Side-chain swaps in an antibody Fv against the ifkC RWD domain

The starting design is an antibody Fv that sits mainly against two helices of its target, the RWD domain of the probable serine/threonine-protein kinase ifkC from Dictyostelium discoideum. All structures and binding effects here come from computation, not measurement.

Target: MELEALQAIFNDEFITMDPIIINRNMDTIIEGIKPIRESARFRITIKPYVGDDEKCFVSIYLVVGFPEKYPVVLPSIQVLVNKGLPQKKAIELEEKLIRESQGKIGNIMIFDLCEIAKDFLNEN

Starting design: VH: QVQLVQSGAEVKKPGSSVKVSCKASGGDSQGLVISWVRQAPGQGLEYLGWIYLYRNKPKYNEKFKGRVTITADKSTSTAYMELSSLRSEDTAVYYCARLTTSLPFTKPAKDYWGQGTMVTVSS VL: DVVMTQSPLSLPVTLGQPASISCRSSQSLVNRQGENRLYWFQQRPGQSPRRLIYKASNRDSGVPDRFSGSGSGTDFTLKISRVEAEDVGVYYCMQSIKSPKTFGQGTKLEIK

Folding the sequences together gives this model.
């Protein structure tokens, strides 16, 4: 449901990626270290809002991984610079998105995180 | 599993506006995107725009430049399409639909269409 | 806007015979991931449309095997191997590569 909505919303700026699957045996042997088995992984290009004819000077990639129990379990969230944003600001944005995600547990959240990122890019 | 039920037929005069509702029911609709499509009598399908229902975030076909307003009320799971400055060529059946695309790892959800709302614009 | 051109616009067919509908786009419908963003819809008389084919060649659940889609880039075809009475209606192609989504003019299939 959410992935289909995101693809419709972002179209060619939404790119699916191979889910991360780590270690089939960790579930049974190591208590306290949980295996990673993602149901989905994708990348969304985030830009500030600009008019149709304006050049975009800043953009980032939002890389998201869904664990099997998302949205009950938090998604993996990474911010990568595409252009124009200093790495220090990208780290700041990533930390902001991780904090915001915690308040959204139990609900689909990726569109909201994208909007927060756009607002951040508009301010910086 | 999702059902889309639209408001009833309307007859309108040129220059007025119409607001068509589309109530979504059944299943979990938190990620629901509703598209609006119209069909003039004997003519083809024309895409108007879409809305992410639970966030009230629309996107429009530019051809309808300022005449179409798409909104949502998440408390009732209802999308609305309002068309203003009506002309006789706006006479059409207006559909709401869940038009989904497939993802590489999943089958697409079945598309669902409302029953259509006939809007007649006559003087 | 991406222009979608269907041919023929009217298609009379004898029951049991094959039918073929062409759809051409004004630009490539291939996205960055190599998918053809082309869809086929059927609208029976008096009914809402329904999707038959997604991403050029994939049948939706519940669509009979006699329907098949093919093509890539700008040139696509919907085929019905053996037309049945229930196939009467109008067939539309639609692209989703660029906003706004656009449809072909429609092909009215009718029984001779």
């Amino acid at each position: 449901m959410e992935l289909e909505a995101l693809q419709a919303i972002f179209n060619d700026e939404f790119i699916t990626m191979d889910p991360i699957i780590i270690n089939r045996n960790m579930d049974t042997i190591i208590e306290g270290i949980k295996p990673i088995r993602e149901s989905a992984r994708f990348r969304i290009t985030i830009k500030p809002y600009v008019g149709d004819d304006e050049k975009c000077f800043v953009s980032i990639y939002l890389v998201v991984g869904f664990p099997e129990k998302y949205p009950v379990v938090l998604p993996s969230i990474q911010v990568l610079v595409n252009k124009g944003l200093p790495q220090k600001k990208a780290i700041e944005l990533e930390e902001k998105l991780i904090r915001e995600s915690q308040g959204k547990i139990g609900n689909i959240m990726i569109f909201d995180l994208c909007e927060i990122a756009k607002d951040f890019l508009n301010e910086n | 599993q999702v059902q889309l039920v639209q408001s009833g037929a309307e007859v309108k005069k040129p220059g007025s506006s119409v607001k068509v509702s589309c109530k979504a029911s059944g299943g979990d609709s938190q990620g629901l995107v509703i598209s609006w499509v119209r069909q003039a009598p004997g003519q083809g399908l024309e895409y108007l725009g879409w809305i992410y229902l639970y966030r009230n975030k629309p996107k429009y076909n530019e051809k309808f430049k300022g005449r179409v307003t798409i909104t949502a009320d998440k408390s009732t799971s209802t999308a609305y399409m309002e068309l203003s400055s009506l002309r006789s060529e706006d006479t059409a059946v207006y559909y709401c639909a869940r038009l989904t695309t497939s993802l590489p790892f999943t089958k697409p959800a079945k598309d669902y269409w409302g029953q259509g709302t006939m809007v007649t614009v006559s003087s | 806007d991406v222009v979608m051109t269907q041919s023929p616009l009217s298609l009379p067919v004898t029951l049991g015979q094959p039918a073929s509908i062409s759809c051409r786009s004004s630009q490539s419908l291939v996205n960055r991931q190599g998918e053809n963003r082309l869809y086929w819809f059927q609208q029976r008389p008096g009914q809402s449309p329904r999707r038959l084919i997604y991403k050029a060649s994939n049948r939706d659940s519940g669509v009979p095997d006699r329907f098949s889609g093919s093509g890539s880039g700008t040139d696509f075809t919907l085929k019905i191997s053996r037309v049945e009475a229930e196939d009467v209606g109008v067939y539309y192609c639609m692209q989703s590569i660029k906003s706004p989504k656009t449809f072909g003019q429609g092909t009215k299939l009718e029984i001779k």

Numbering is sequential along each chain. Antibody residues carry VH or VL, and the others belong to the target. VH Val33, VH Trp50 and VH Tyr52 cover a nonpolar patch formed by Ala5, Ile9 and Phe111. VH Arg55 pairs with Asp112 and VH Arg98 with Glu4, while the light chain reaches Asn11, Ile15 and Thr16. Each variant is compared with the parent sequence, meaning the best design so far.

The first swap is VH R55S in CDR-H2. Besides pairing with Asp112, the arginine lies against Phe111 and hydrogen bonds to the Ile108 backbone. Compared with the parent sequence, the variant shows no real change in predicted affinity and is not kept. Serine still touches Phe111, and VH Tyr54 picks up Ile108 and a hydrogen bond to Asp112, which may compensate.

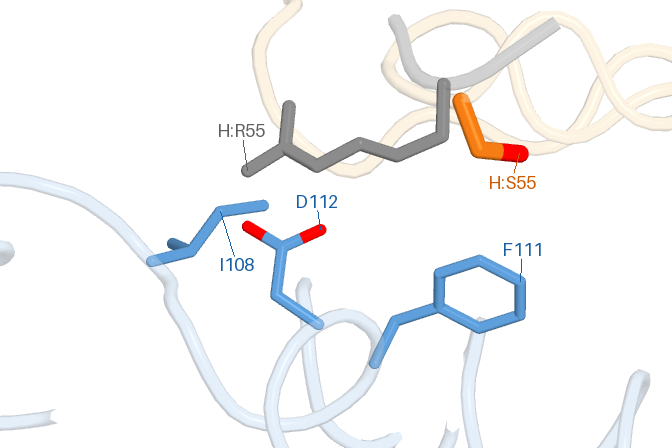
VH R55S, with the old side chain gray, the new one orange, and target Ile108, Phe111 and Asp112 blue. Throughout, dashed lines are the polar contacts of just the one model drawn; a bond that most other predictions lack is treated as absent in the text.

VH Q30V replaces a CDR-H1 glutamine that rests on Ile108 and hydrogen bonds to its backbone. The computed outcome is essentially unchanged binding, so glutamine stays. Valine keeps the Ile108 contact without the hydrogen bond, suggesting that this bond adds little.

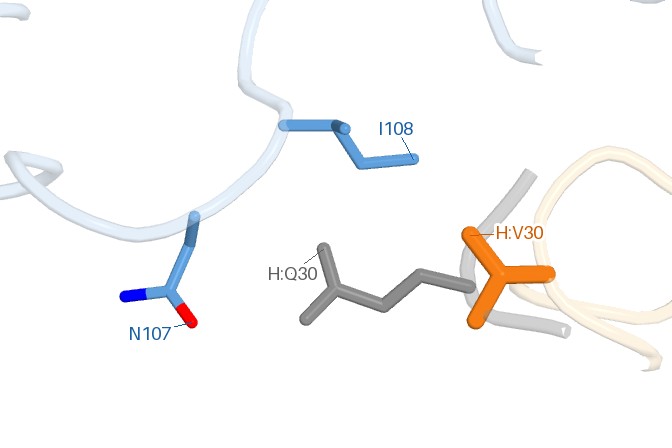
VH Q30V beside target Asn107 and Ile108.

VL R32Y changes a CDR-L1 arginine that touches Ile15 and sits near the target's positive Arg43. The variant is predicted to match the parent sequence, which stays. Tyrosine keeps Ile15, removes the like-charge pairing and hydrogen bonds to Thr16. However, VL Gln33 loses its bond to the Thr16 backbone, so gains and losses may cancel.

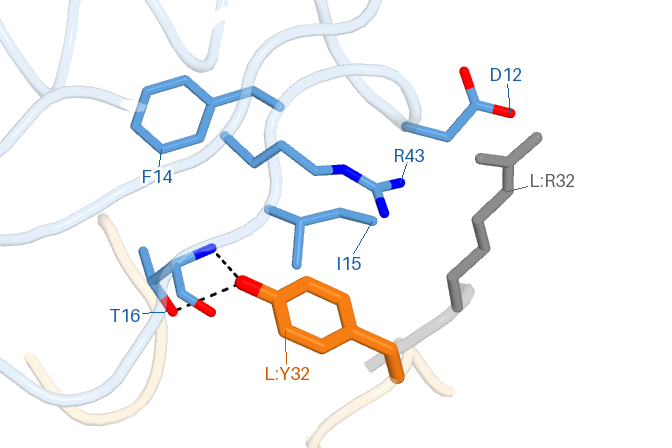
VL R32Y with target Asp12, Phe14, Ile15, Thr16 and Arg43.

VH G31A adds a methyl group in CDR-H1, where glycine only grazes Met1, Ala5 and Ile108. This yields a tighter predicted binder and becomes the parent sequence. Alanine settles against Met1 and Glu2. It probably fills a small gap at the start of the target helix, and it may also make the loop less flexible.

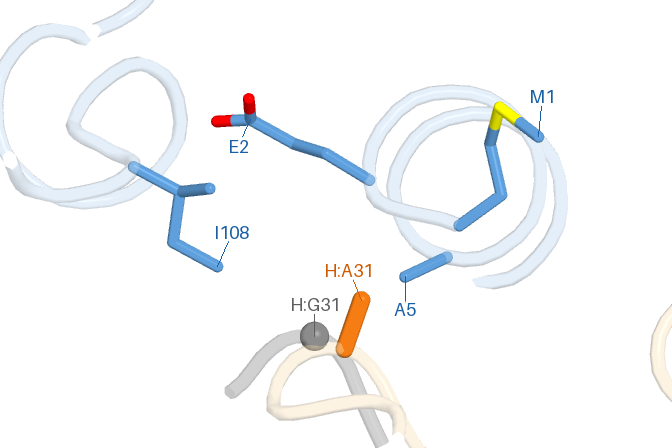
VH G31A among target Met1, Glu2, Ala5 and Ile108.

VH S102Q lengthens a CDR-H3 serine that hardly reaches Gln7. The affinity prediction is an improvement over the parent sequence, and the swap is carried forward. Glutamine itself makes no lasting target contact, but VH Phe105 now lies against Leu3 and Thr16. The benefit looks indirect, perhaps arising from how the loop sits.

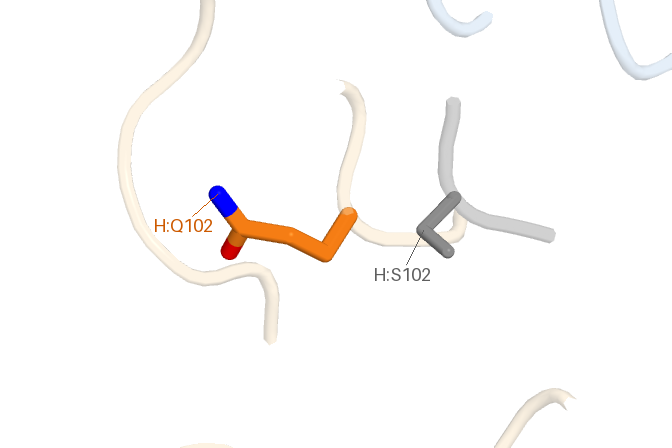
VH S102Q, with no target residue close enough to draw.

VH T101S removes a methyl group from the neighbouring threonine, which in this parent only brushes Glu4 and Gln7. When it is introduced, modelled binding declines, so threonine stays. Serine makes the same faint contacts, but the salt bridge from VH Arg98 to Glu4 disappears. The branched threonine may help hold CDR-H3 in shape.

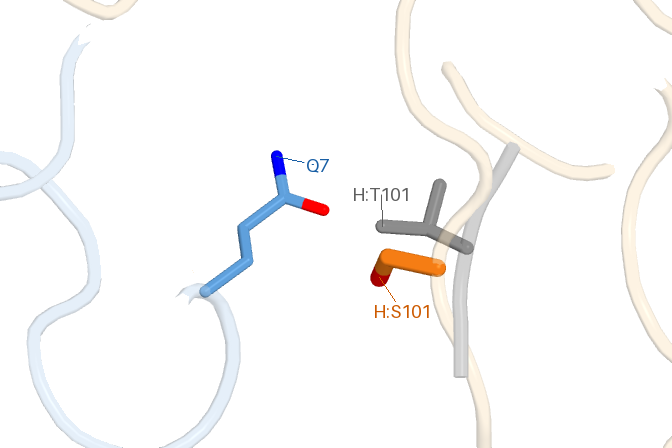
VH T101S beside target Gln7.

VH A109S adds a hydroxyl to a CDR-H3 alanine in marginal contact with Glu4. Against the parent sequence, this variant shows a slight gain in predicted affinity and is kept. Serine is just as marginal, and nothing else shifts, so the contacts do not explain the gain.

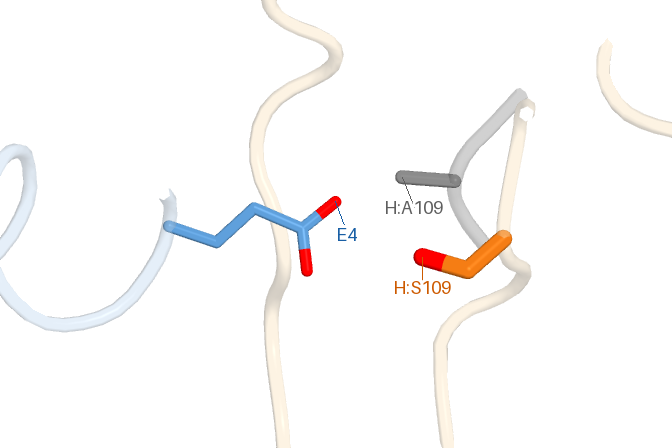
VH A109S beside target Glu4.

VL R37Q neutralizes a CDR-L1 arginine that skims Gln7 and Asn11. The outcome is no real change in computed binding, and the swap is dropped. Glutamine skims the same pair. Elsewhere, VH Lys59 gains a salt bridge to Asp52 while VH Glu62 approaches the negative Asp52 and Asp53, effects that could offset each other.

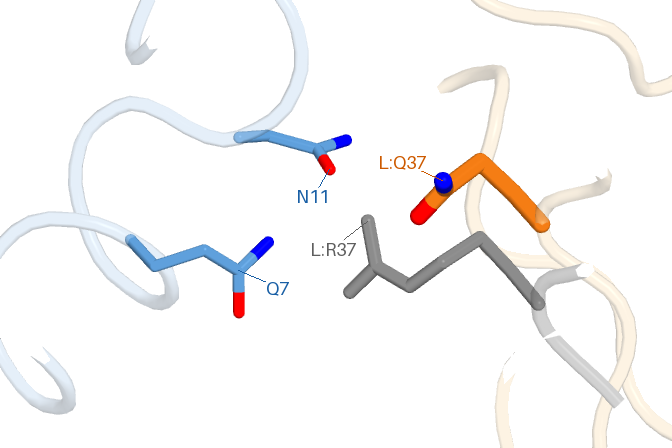
VL R37Q near target Gln7 and Asn11.

VH R55K puts a different positive side chain where arginine engages Ile108, Phe111 and Asp112. The parent sequence is predicted to remain the better binder and is retained. Lysine keeps Phe111 and the salt bridge but loses the Ile108 backbone bond, and VH Gln30 also leaves Ile108. Serine lost that bond without penalty in an earlier parent, so the difference may be that VH Tyr54 does not step in here.

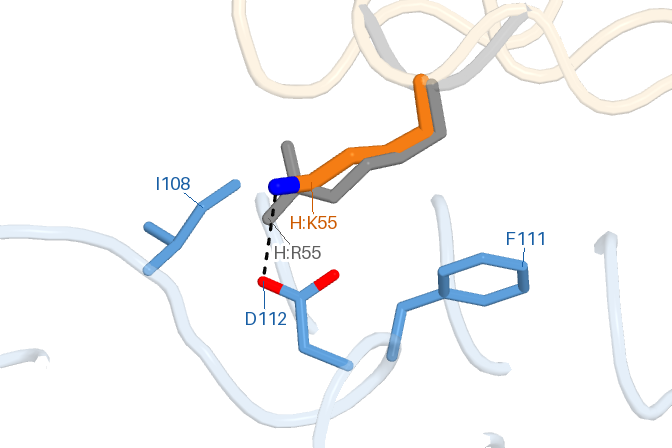
VH R55K with target Ile108, Phe111 and Asp112.

VH T101Y places an aromatic ring where threonine lightly meets Glu4 and Gln7. It yields a looser predicted binder and is discarded. Tyrosine leans on Gln7 and hydrogen bonds to it, but VH Leu103 loses Phe14 and VH Phe105 loses Pro19. As with serine, replacing this threonine seems to disturb more valuable contacts along the loop.

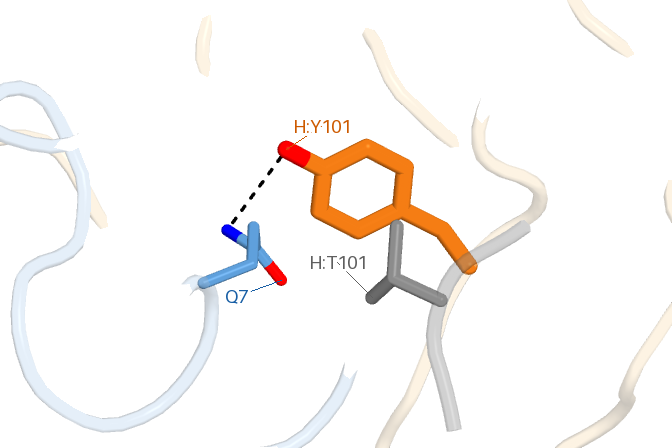
VH T101Y beside target Gln7.

VH F105T replaces the CDR-H3 ring that now covers Leu3, Thr16, Pro19 and Ala40. The affinity prediction is a decline from the parent sequence, so phenylalanine stays. Threonine finds no stable contact with the target. It is probably too short and polar to cover this largely hydrophobic surface.

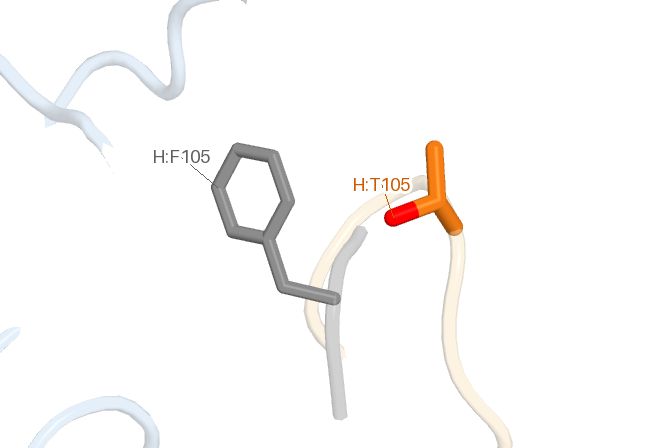
VH F105T, with the old binder laid onto the new pose and no target residue close enough to draw.

VL S96M enlarges a CDR-L3 serine that sits at the very edge of contact with Asn11. With methionine in place, predicted binding holds steady, and the parent sequence is unchanged. Methionine hardly engages Asn11 either, so its extra length is apparently accommodated without being useful.

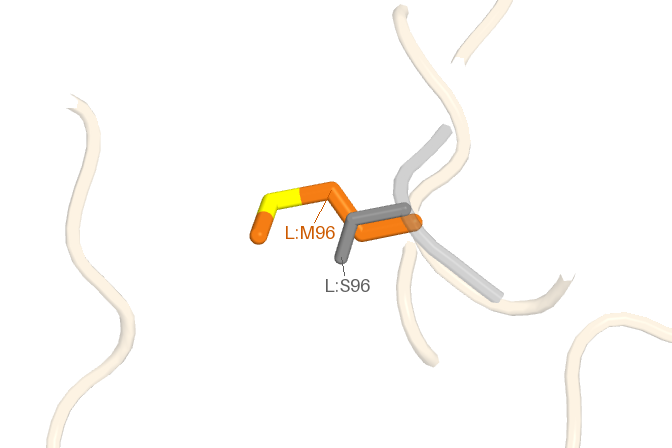
VL S96M, with no target residue near enough to show.

VL S96L puts leucine in place of that same serine by Asn11. Relative to the parent sequence, the variant shows a large loss of predicted affinity and is rejected. Leucine still only grazes Asn11, while VH Phe105 loses Thr16 and Pro19 and VH Val33 loses Ala8. Since methionine is tolerated, size alone is an unlikely cause. Leucine's branched shape may fit poorly and shift the surrounding loops.

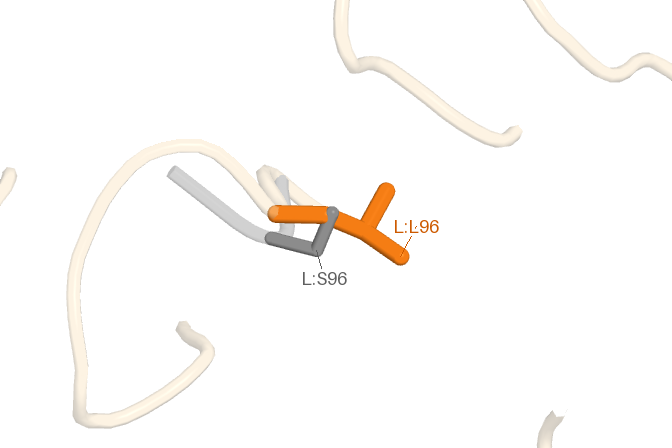
VL S96L, with no target residue near enough to show.

VH V33I extends the CDR-H1 valine lying on Ala5 and Ala8. The modelled outcome is about the same binding, so valine remains. Isoleucine touches Ala5 and Ile9 instead, which looks like an even trade along the nonpolar face of the helix.

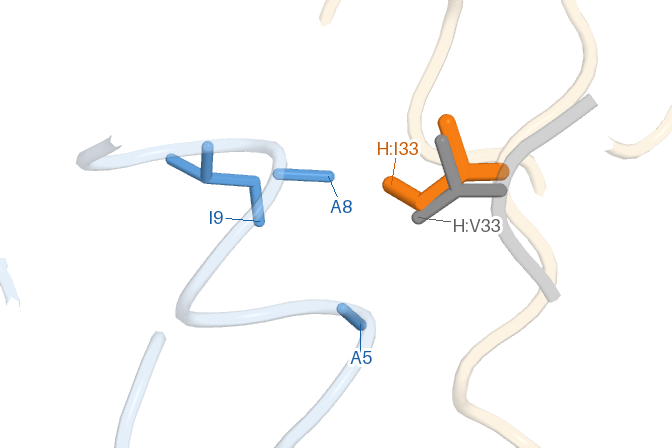
VH V33I with target Ala5, Ala8 and Ile9.

VH W50L shrinks the CDR-H2 tryptophan resting on Ile9. The variant is expected to bind about as well as the parent sequence and is not adopted. Leucine loses Ile9 and scarcely reaches Ala8. A new hydrogen bond from VH Lys59 to the Ile9 backbone, plus a salt bridge from VH Lys57 to Glu115, may make up the difference.

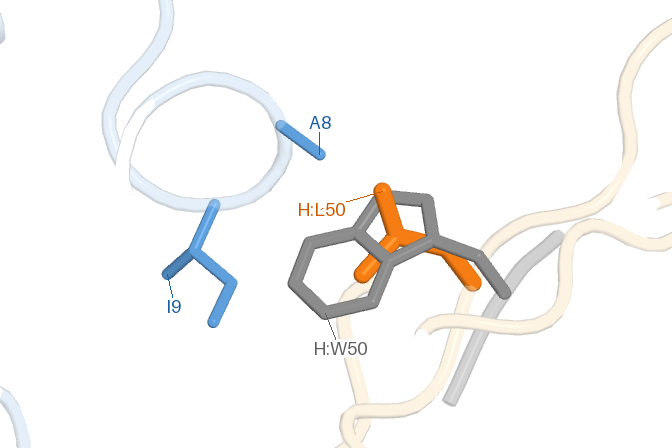
VH W50L near target Ala8 and Ile9.

VL R32S removes the CDR-L1 arginine's positive charge from the vicinity of Arg43. It yields a binder computed to be equivalent to the parent sequence, which stays. Serine hydrogen bonds to Asp12 through both backbone and side chain. Together with the tyrosine result, this suggests that the like-charge pairing costs little.

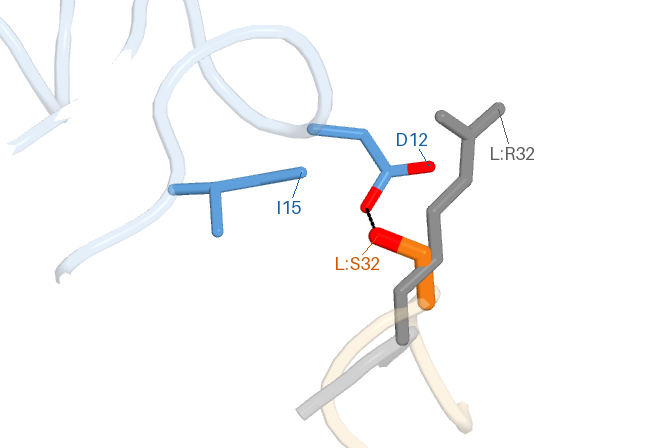
VL R32S near target Asp12 and Ile15.

VH A31G takes away the methyl group touching Met1, restoring the original glycine. Predicted affinity falls below that of the parent sequence, so alanine is retained. Glycine again makes only glancing contact with Met1, Ala5 and Ile108. The reversal supports the idea that the methyl still matters after the CDR-H3 swaps.

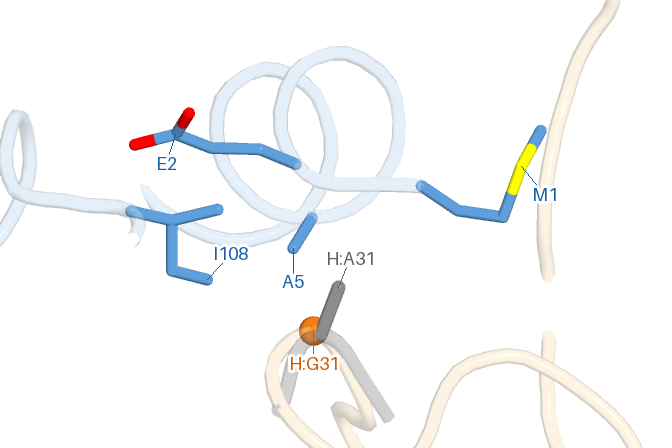
VH A31G among target Met1, Glu2, Ala5 and Ile108.

VH Q30M replaces the glutamine lying against Ile108. When it enters the parent sequence, computed binding holds steady, and the swap is not kept. Methionine has no persistent target contact, though VH Tyr54 moves onto Ile108. As with valine, the position appears to contribute little that cannot be replaced.

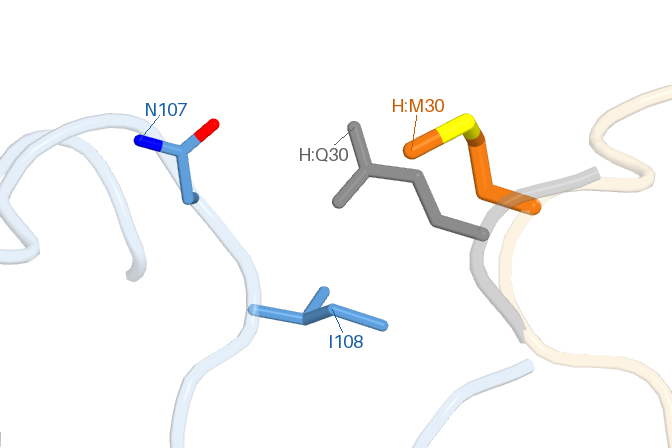
VH Q30M beside target Asn107 and Ile108.

The best design overall carries VH G31A, VH S102Q and VH A109S, with VL unchanged. It is predicted to bind far better than the starting design, although confidence in its modelled interface is only moderate.

Final design: VH: QVQLVQSGAEVKKPGSSVKVSCKASGGDSQALVISWVRQAPGQGLEYLGWIYLYRNKPKYNEKFKGRVTITADKSTSTAYMELSSLRSEDTAVYYCARLTTQLPFTKPSKDYWGQGTMVTVSS VL: DVVMTQSPLSLPVTLGQPASISCRSSQSLVNRQGENRLYWFQQRPGQSPRRLIYKASNRDSGVPDRFSGSGSGTDFTLKISRVEAEDVGVYYCMQSIKSPKTFGQGTKLEIK

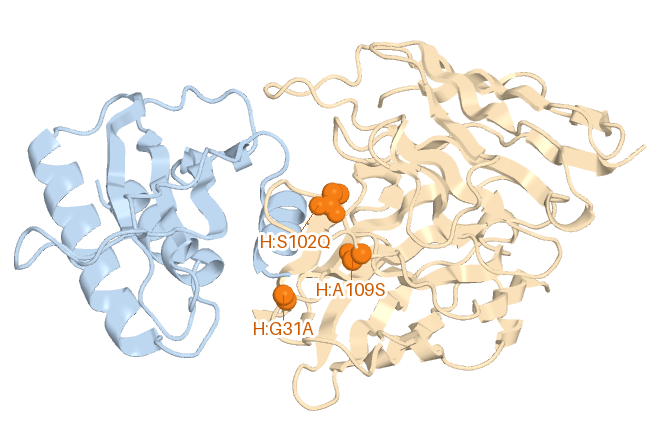
The whole final complex, with the target pale blue, the binder pale orange and the side chains that differ from the start as orange spheres.

For this target, the predictions favor hydrophobic coverage of the first helix and the surface beside it. That means a large nonpolar side chain like VH Phe105 over Leu3, Thr16, Pro19 and Ala40, with VH Leu103 alongside, and alanine rather than glycine at VH 31 against Met1. Valine or isoleucine serves at VH 33, and VH Tyr52 spans Ile9 and Phe111. Salt bridges from VH Arg98 to Glu4 and VH Arg55 to Asp112 flank this patch, while VL Gln33 hydrogen bonds to Thr16. The case for VH Tyr52, VH Arg98, VH Leu103 and VL Gln33 rests on contacts alone, since none is swapped.

The predictions also favor threonine at VH 101, glutamine at VH 102 and, slightly, serine at VH 109, although these CDR-H3 residues make little or no target contact. VH 30, VH 50, VL 32 and VL 37 tolerate the swaps tried without benefiting. The choices predicted to weaken binding are lysine at VH 55 despite its conserved charge, serine or tyrosine at VH 101, threonine at VH 105 and, above all, leucine at VL 96.